# Side-chain edits in a nanobody directed against a Bacillaceae general stress protein

The target was a general stress protein from the Bacillaceae, and its modelled binding site consisted mainly of loops and neighbouring helices. The binder was a nanobody (VHH) of 116 residues. All structures and binding effects were predicted by computation rather than measured.

Target sequence: MQKIESVEQFEQLIESGDTFTLLKHSLTCPISQAAYEEYEKFTEENPDEKSYYLTVQDSRPLSTYIAEKYQVKHESPQAFLFHNKVVAWHASHWKITYNTLEKVTEEIK

Starting nanobody: EVQLVESGGGLVQPGRSLTLSCAASGFTVSNYGSGWYRQAPGKQRELVAAIEDGEPNYADSVKGRFTISRDNAKNSIYLQMNSLRPEDTALYYCAALNLDTEEVYWGQGTQVTVSS

Residues were numbered sequentially along each chain, without an antibody numbering scheme. The site included the target's His93–Trp94–Lys95 loop, a second loop bearing Glu75 and Ser76, and the helical residues Ile31, Ala34 and Lys41. In the starting model, the binder's Tyr37, Leu47, Ala50, Glu52 and Leu97 gathered around target Trp94. Each candidate was made from the running best and compared with it.

## E52W/E102M

Compared with the running best, E52W/E102M produced far looser predicted binding. Glu52, in the binder's CDR2, had hydrogen-bonded to target His93 and to the backbone of Trp94 and Lys95. Glu102, in CDR3, had bonded to the same histidine and to the backbone of target Ser76. Two largely hydrophobic side chains replaced these hydrogen-bond acceptors, and no reliable complex emerged. The contributions of the two edits could not be separated.

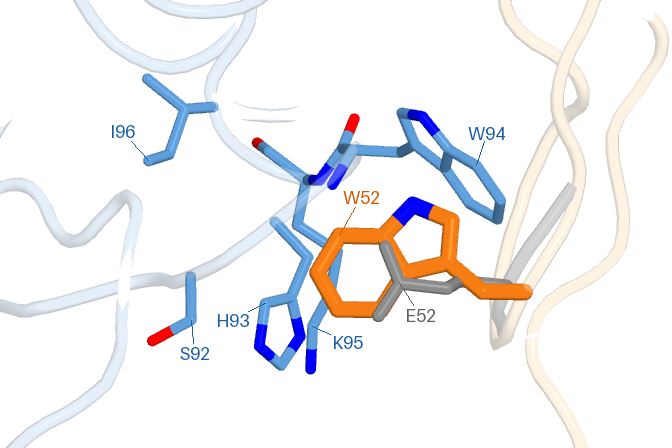
E52W overlaid on the earlier pose near target Ser92 to Ile96, with the old side chain in gray, the new one in orange and target residues in blue. These views use one predicted model apiece and draw its polar contacts as dashes; the text counts only contacts that most of the models share.

## E52Y

Of the running best and the E52Y candidate, the better predicted binder was by far the running best. The candidate could not be placed on the target with confidence. Tyrosine can form hydrogen bonds, but its bulky, neutral ring probably could not reproduce the fit of a carboxylate against the target's His93 loop.

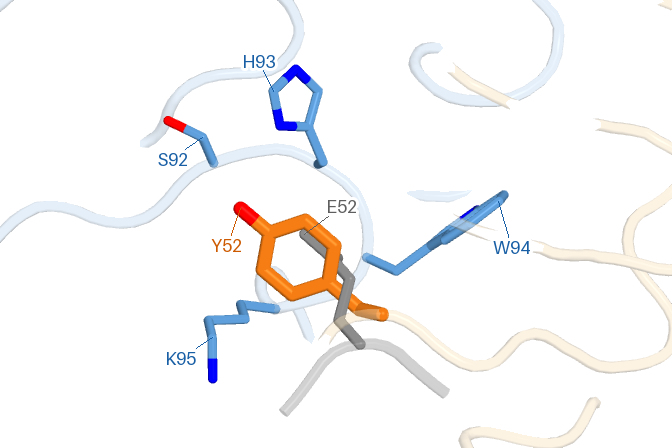
Binder edit E52Y beside target Ser92, His93, Trp94 and Lys95.

## E52D

The effect of E52D was a much looser predicted hold on the target, with no dependable binding orientation. Aspartate retained the charge but was one methylene group shorter, which suggested that binder position 52 needed glutamate's reach to bond with the target loop.

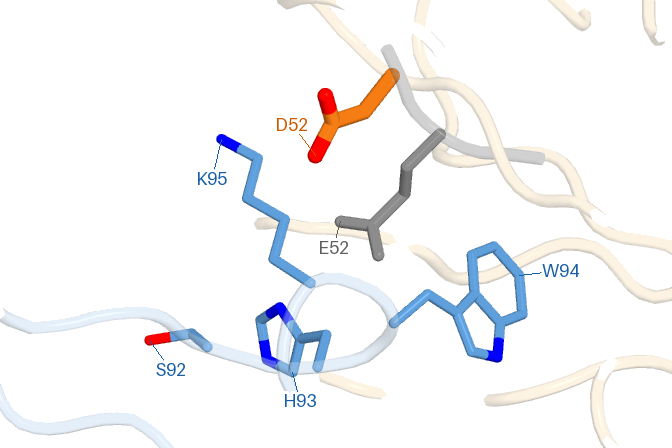
Binder edit E52D beside target Ser92, His93, Trp94 and Lys95.

## E102D

For E102D, binding was predicted to be greatly weakened relative to the running best. The same shortening, now in CDR3, also left the complex uncertain. Glutamate may have spanned the distance to target His93 and Ser76 more comfortably, while also resting against target Glu75.

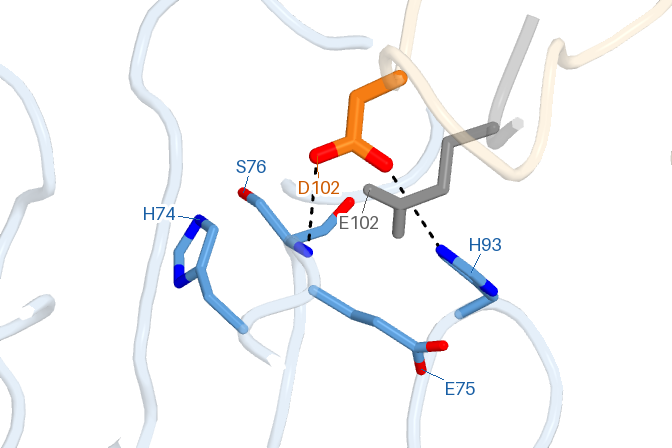
Binder edit E102D with target His74, Glu75, Ser76 and His93.

## E102N

For predicted binding, E102N was very harmful. Binder Glu102 had lain near the like charge of target Glu75, so a neutral amide could in principle have relieved repulsion. No trustworthy pose was obtained, however. Asparagine is as short as aspartate, and any relief was apparently outweighed by the loss of reach or of the carboxylate.

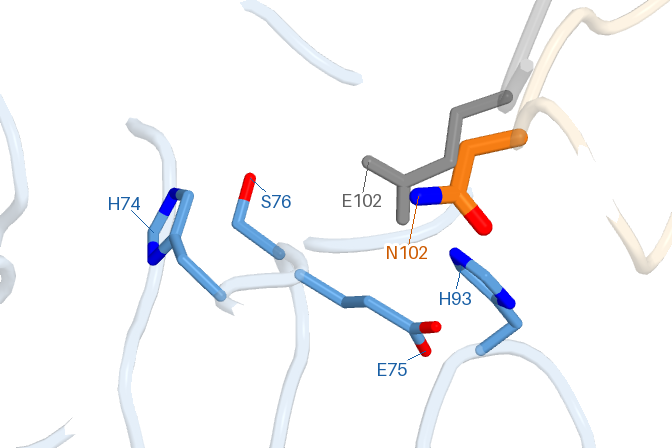
Binder edit E102N with target His74, Glu75, Ser76 and His93.

## G33R

G33R in the binder's CDR1 produced far looser computed binding than the running best. Glycine had only grazed target Trp94, and with arginine the nanobody had no well-defined placement. The long cationic side chain may have crowded the target loop or been repelled by its Lys95.

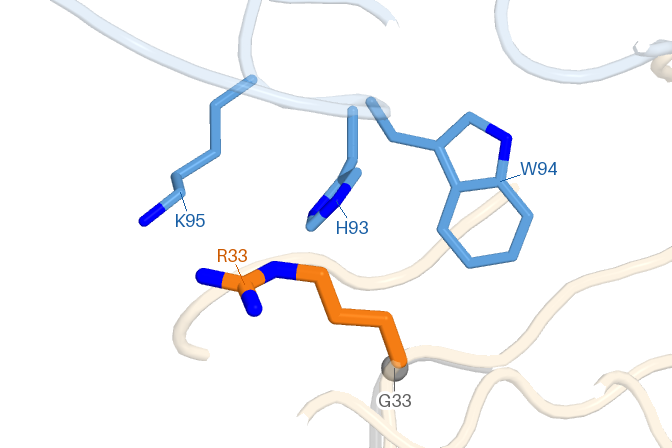
G33R superimposed on the earlier pose, with target His93, Trp94 and Lys95.

## V104F

Between the running best and the V104F candidate, the predictions favored the candidate. Valine in the binder's CDR3 had contacted only target Ile31, whereas phenylalanine lay against Pro30, Ile31 and Trp94. The larger ring plausibly covered this hydrophobic patch more completely.

Elsewhere, binder Asn57 gained a hydrogen bond to the backbone of target Trp94. Binder Glu52 gained packing against target His93 but lost its bond to the Lys95 backbone. V104F was carried forward.

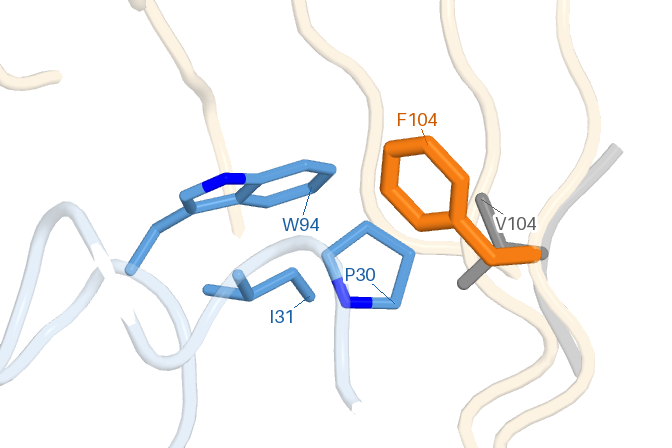
Binder edit V104F with target Pro30, Ile31 and Trp94.

## E52S/F104V

With E52S/F104V, the binder's modelled hold became much looser and its orientation unresolved. The edits removed the ring that had covered target Pro30, Ile31 and Trp94, along with the carboxylate bonded to the His93 loop. Because this candidate amounted to the starting design plus E52S, the loss of a defined pose pointed to serine, which was probably too short to replace glutamate.

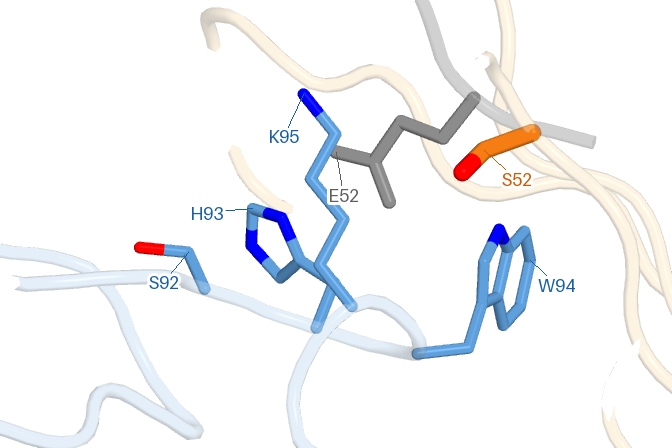
Binder edit E52S beside target Ser92, His93, Trp94 and Lys95.

## G33Y/L97I

The prediction for G33Y/L97I was sharply weakened binding relative to the running best, without a credible complex. Leu97, in the binder's CDR3, had nestled against target Ile31, His93 and Trp94. Isoleucine branches closer to the backbone and may have fitted poorly there, while tyrosine at binder position 33 may have crowded target Trp94. Either edit, or both, could have been responsible.

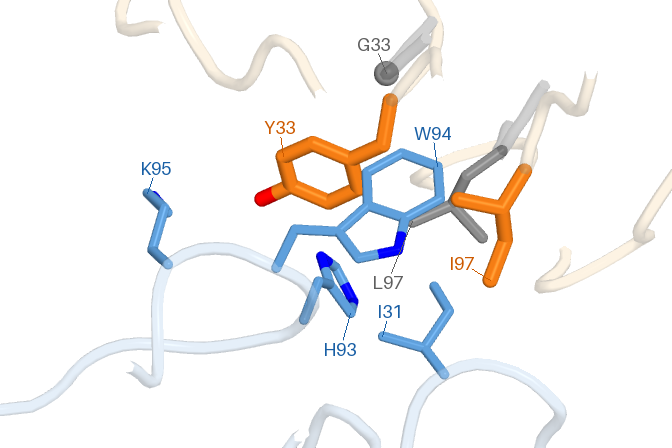
G33Y/L97I overlaid on the earlier pose, with target Ile31, His93, Trp94 and Lys95.

## E103R

E103R was harmful to predicted binding. Neither glutamate nor arginine at this CDR3 position touched the target consistently, so the contacts did not explain the effect of the charge reversal.

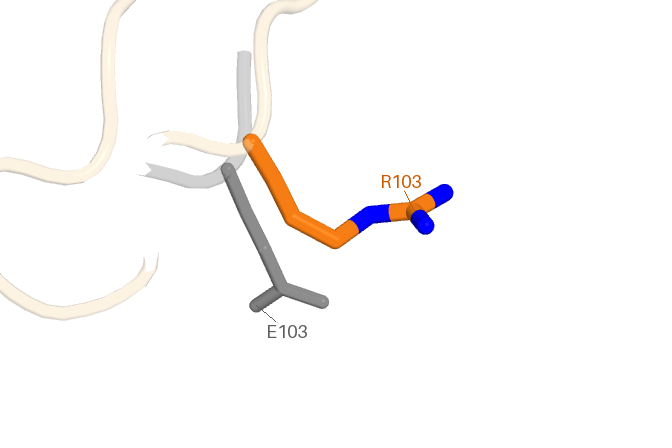
Binder edit E103R, with no target residue near enough to be drawn.

## P56I

P56I produced tighter predicted binding than the running best. Neither residue at this CDR2 position made a persistent target contact, but the binder's adjacent Glu55 began to pack against target Lys95. Releasing proline's backbone constraint may have allowed the loop to settle differently. P56I joined V104F in the running best.

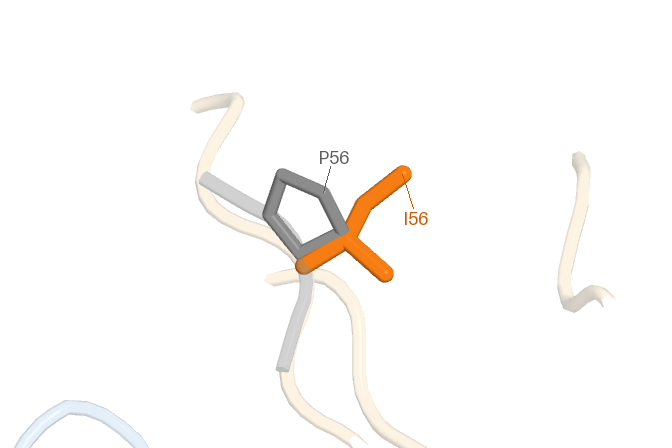
Binder edit P56I, with no target residue near enough to be drawn.

## N57D

Of the running best and the N57D candidate, the former was expected to bind far better. Aspartate in CDR2 preserved the contact with target Thr97 but lost the hydrogen bond to the Trp94 backbone, and binder Leu47 lost its packing against target Ala34. Asparagine's amide can donate a hydrogen bond to a backbone carbonyl and a carboxylate cannot, which offered a likely explanation.

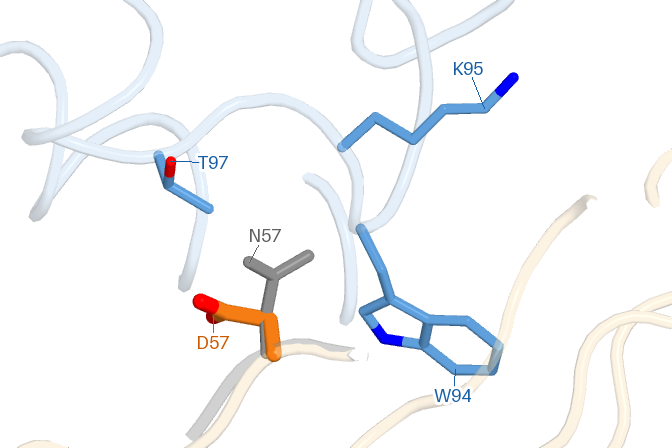
Binder edit N57D with target Trp94, Lys95 and Thr97.

## L97D

The effect of L97D was a far looser computed hold, and the model settled on no clear arrangement. Leucine had occupied a largely nonpolar space among target Ile31, His93 and Trp94. Aspartate presumably offered less packing there and added the cost of burying a charge.

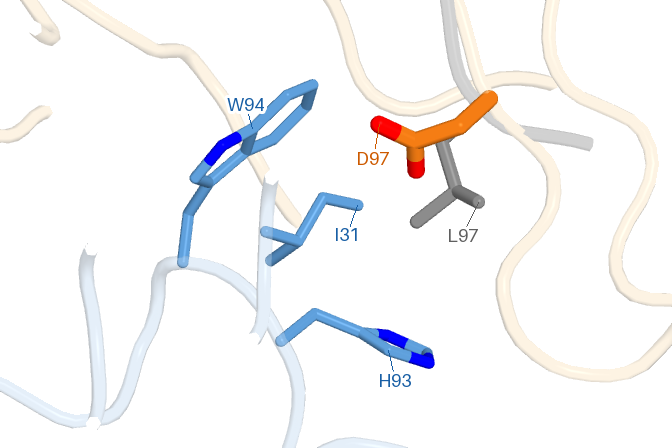
L97D superimposed on the earlier pose, with target Ile31, His93 and Trp94.

## D53L

For D53L, predicted binding was weakened relative to the running best. Asp53 in the binder's CDR2 had formed a salt bridge with target Lys95, whereas leucine scarcely reached that residue. Loss of the charge pair was the simplest interpretation.

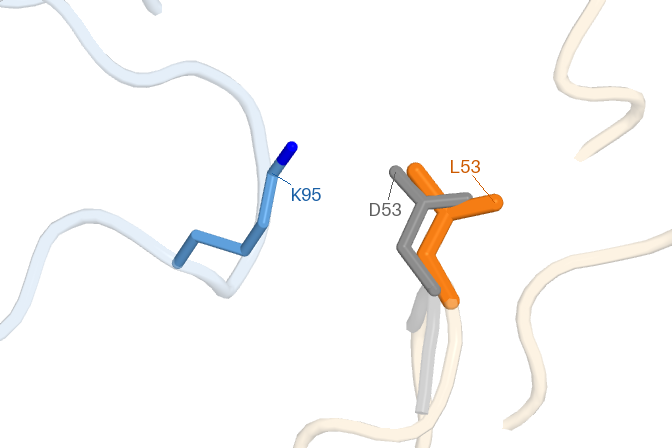
Binder edit D53L beside target Lys95.

## S34Y/E55M

For predicted binding, S34Y/E55M was beneficial. Tyrosine in CDR1 made only marginal contact with target Trp94, as serine had, and methionine in CDR2 lay against target Lys95, as glutamate had. Methionine may have suited the aliphatic part of the lysine, but the contacts did not account for the gain, and neither edit was tested alone. Both were retained alongside P56I and V104F.

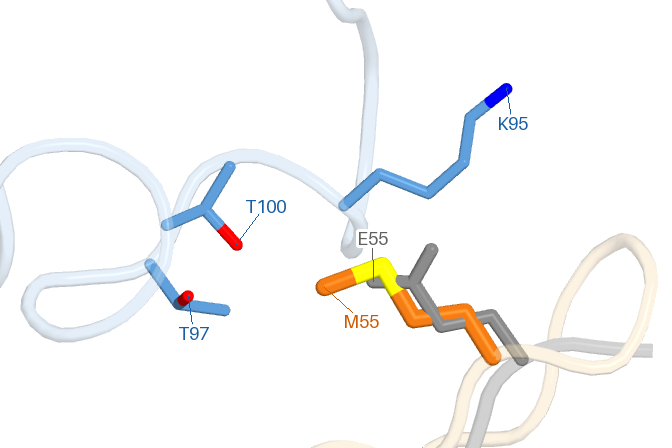
Binder edit E55M with target Lys95, Thr97 and Thr100.

## E102D/F104M

Compared with the running best, E102D/F104M gave much looser modelled binding. Binder Asp102 kept the hydrogen bonds to target His93 and the Ser76 backbone, but no longer packed against Glu75, although it remained near that negative charge. Binder Met104 contacted target Ile31 and Trp94 but not Pro30. Both packing losses may have mattered, and E102D alone had already fared badly in the starting design.

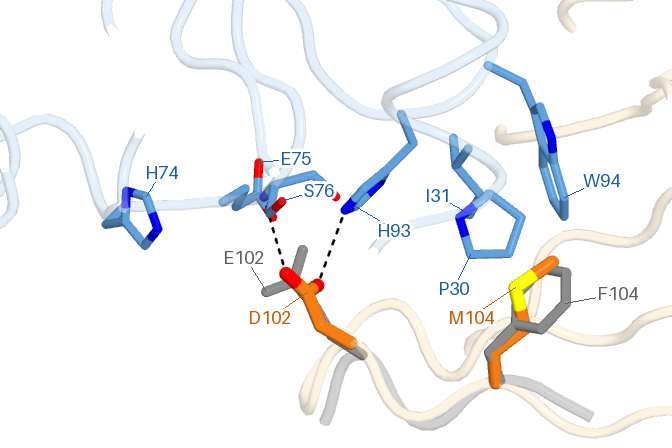
Binder edits E102D/F104M with target Pro30, Ile31, Glu75, Ser76, His93 and Trp94.

## L97N

Between the running best and the L97N candidate, the running best was predicted to bind much better. Leucine's contacts with target Ile31, His93 and Trp94 gave way to an uncertain complex. Since asparagine is neutral, charge alone could not explain the losses at binder position 97, which more likely required leucine's nonpolar surface.

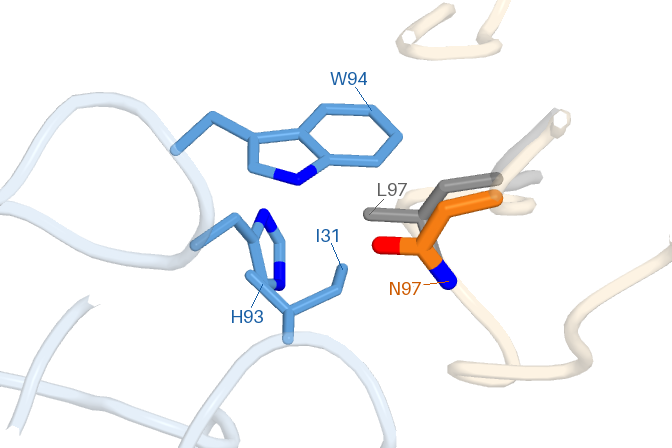
L97N overlaid on the earlier pose, with target Ile31, His93 and Trp94.

## The combined design: S34Y/E55M/P56I/V104F

The best design overall carried S34Y/E55M/P56I/V104F. Its interface was modelled with confidence, and it was predicted to bind far better than the starting nanobody.

Final nanobody: EVQLVESGGGLVQPGRSLTLSCAASGFTVSNYGYGWYRQAPGKQRELVAAIEDGMINYADSVKGRFTISRDNAKNSIYLQMNSLRPEDTALYYCAALNLDTEEFYWGQGTQVTVSS

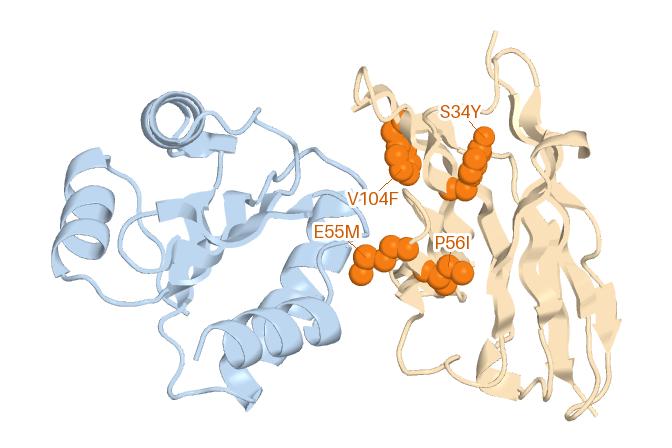
The whole final complex, with the target in pale blue, the binder in pale orange and side chains that differ from the start as orange spheres.

The predictions favored a binder that enclosed target Trp94 and Ile31 with hydrophobic side chains, notably leucine at binder position 97 and phenylalanine at 104, whose ring also reached target Pro30. Binder Tyr37, Leu47 and Ala50 completed the enclosure of the tryptophan, and Asp60 paired with target Lys41, although these positions were never varied.

Around this core, the preferred polar residues were glutamates at binder positions 52 and 102 for target His93 and nearby backbone, asparagine at 57 for the target's Trp94 backbone, and aspartate at 53 for target Lys95. At the binder's periphery, Ile56 and the Tyr34/Met55 pair were favored for less certain reasons.

The predictions argued against shortening or replacing either glutamate, placing a polar residue at 97, introducing an acid at 57, removing the charge at 53 or reversing it at 103. They also favored keeping glycine at binder position 33, where there appeared to be little room for a bulky side chain.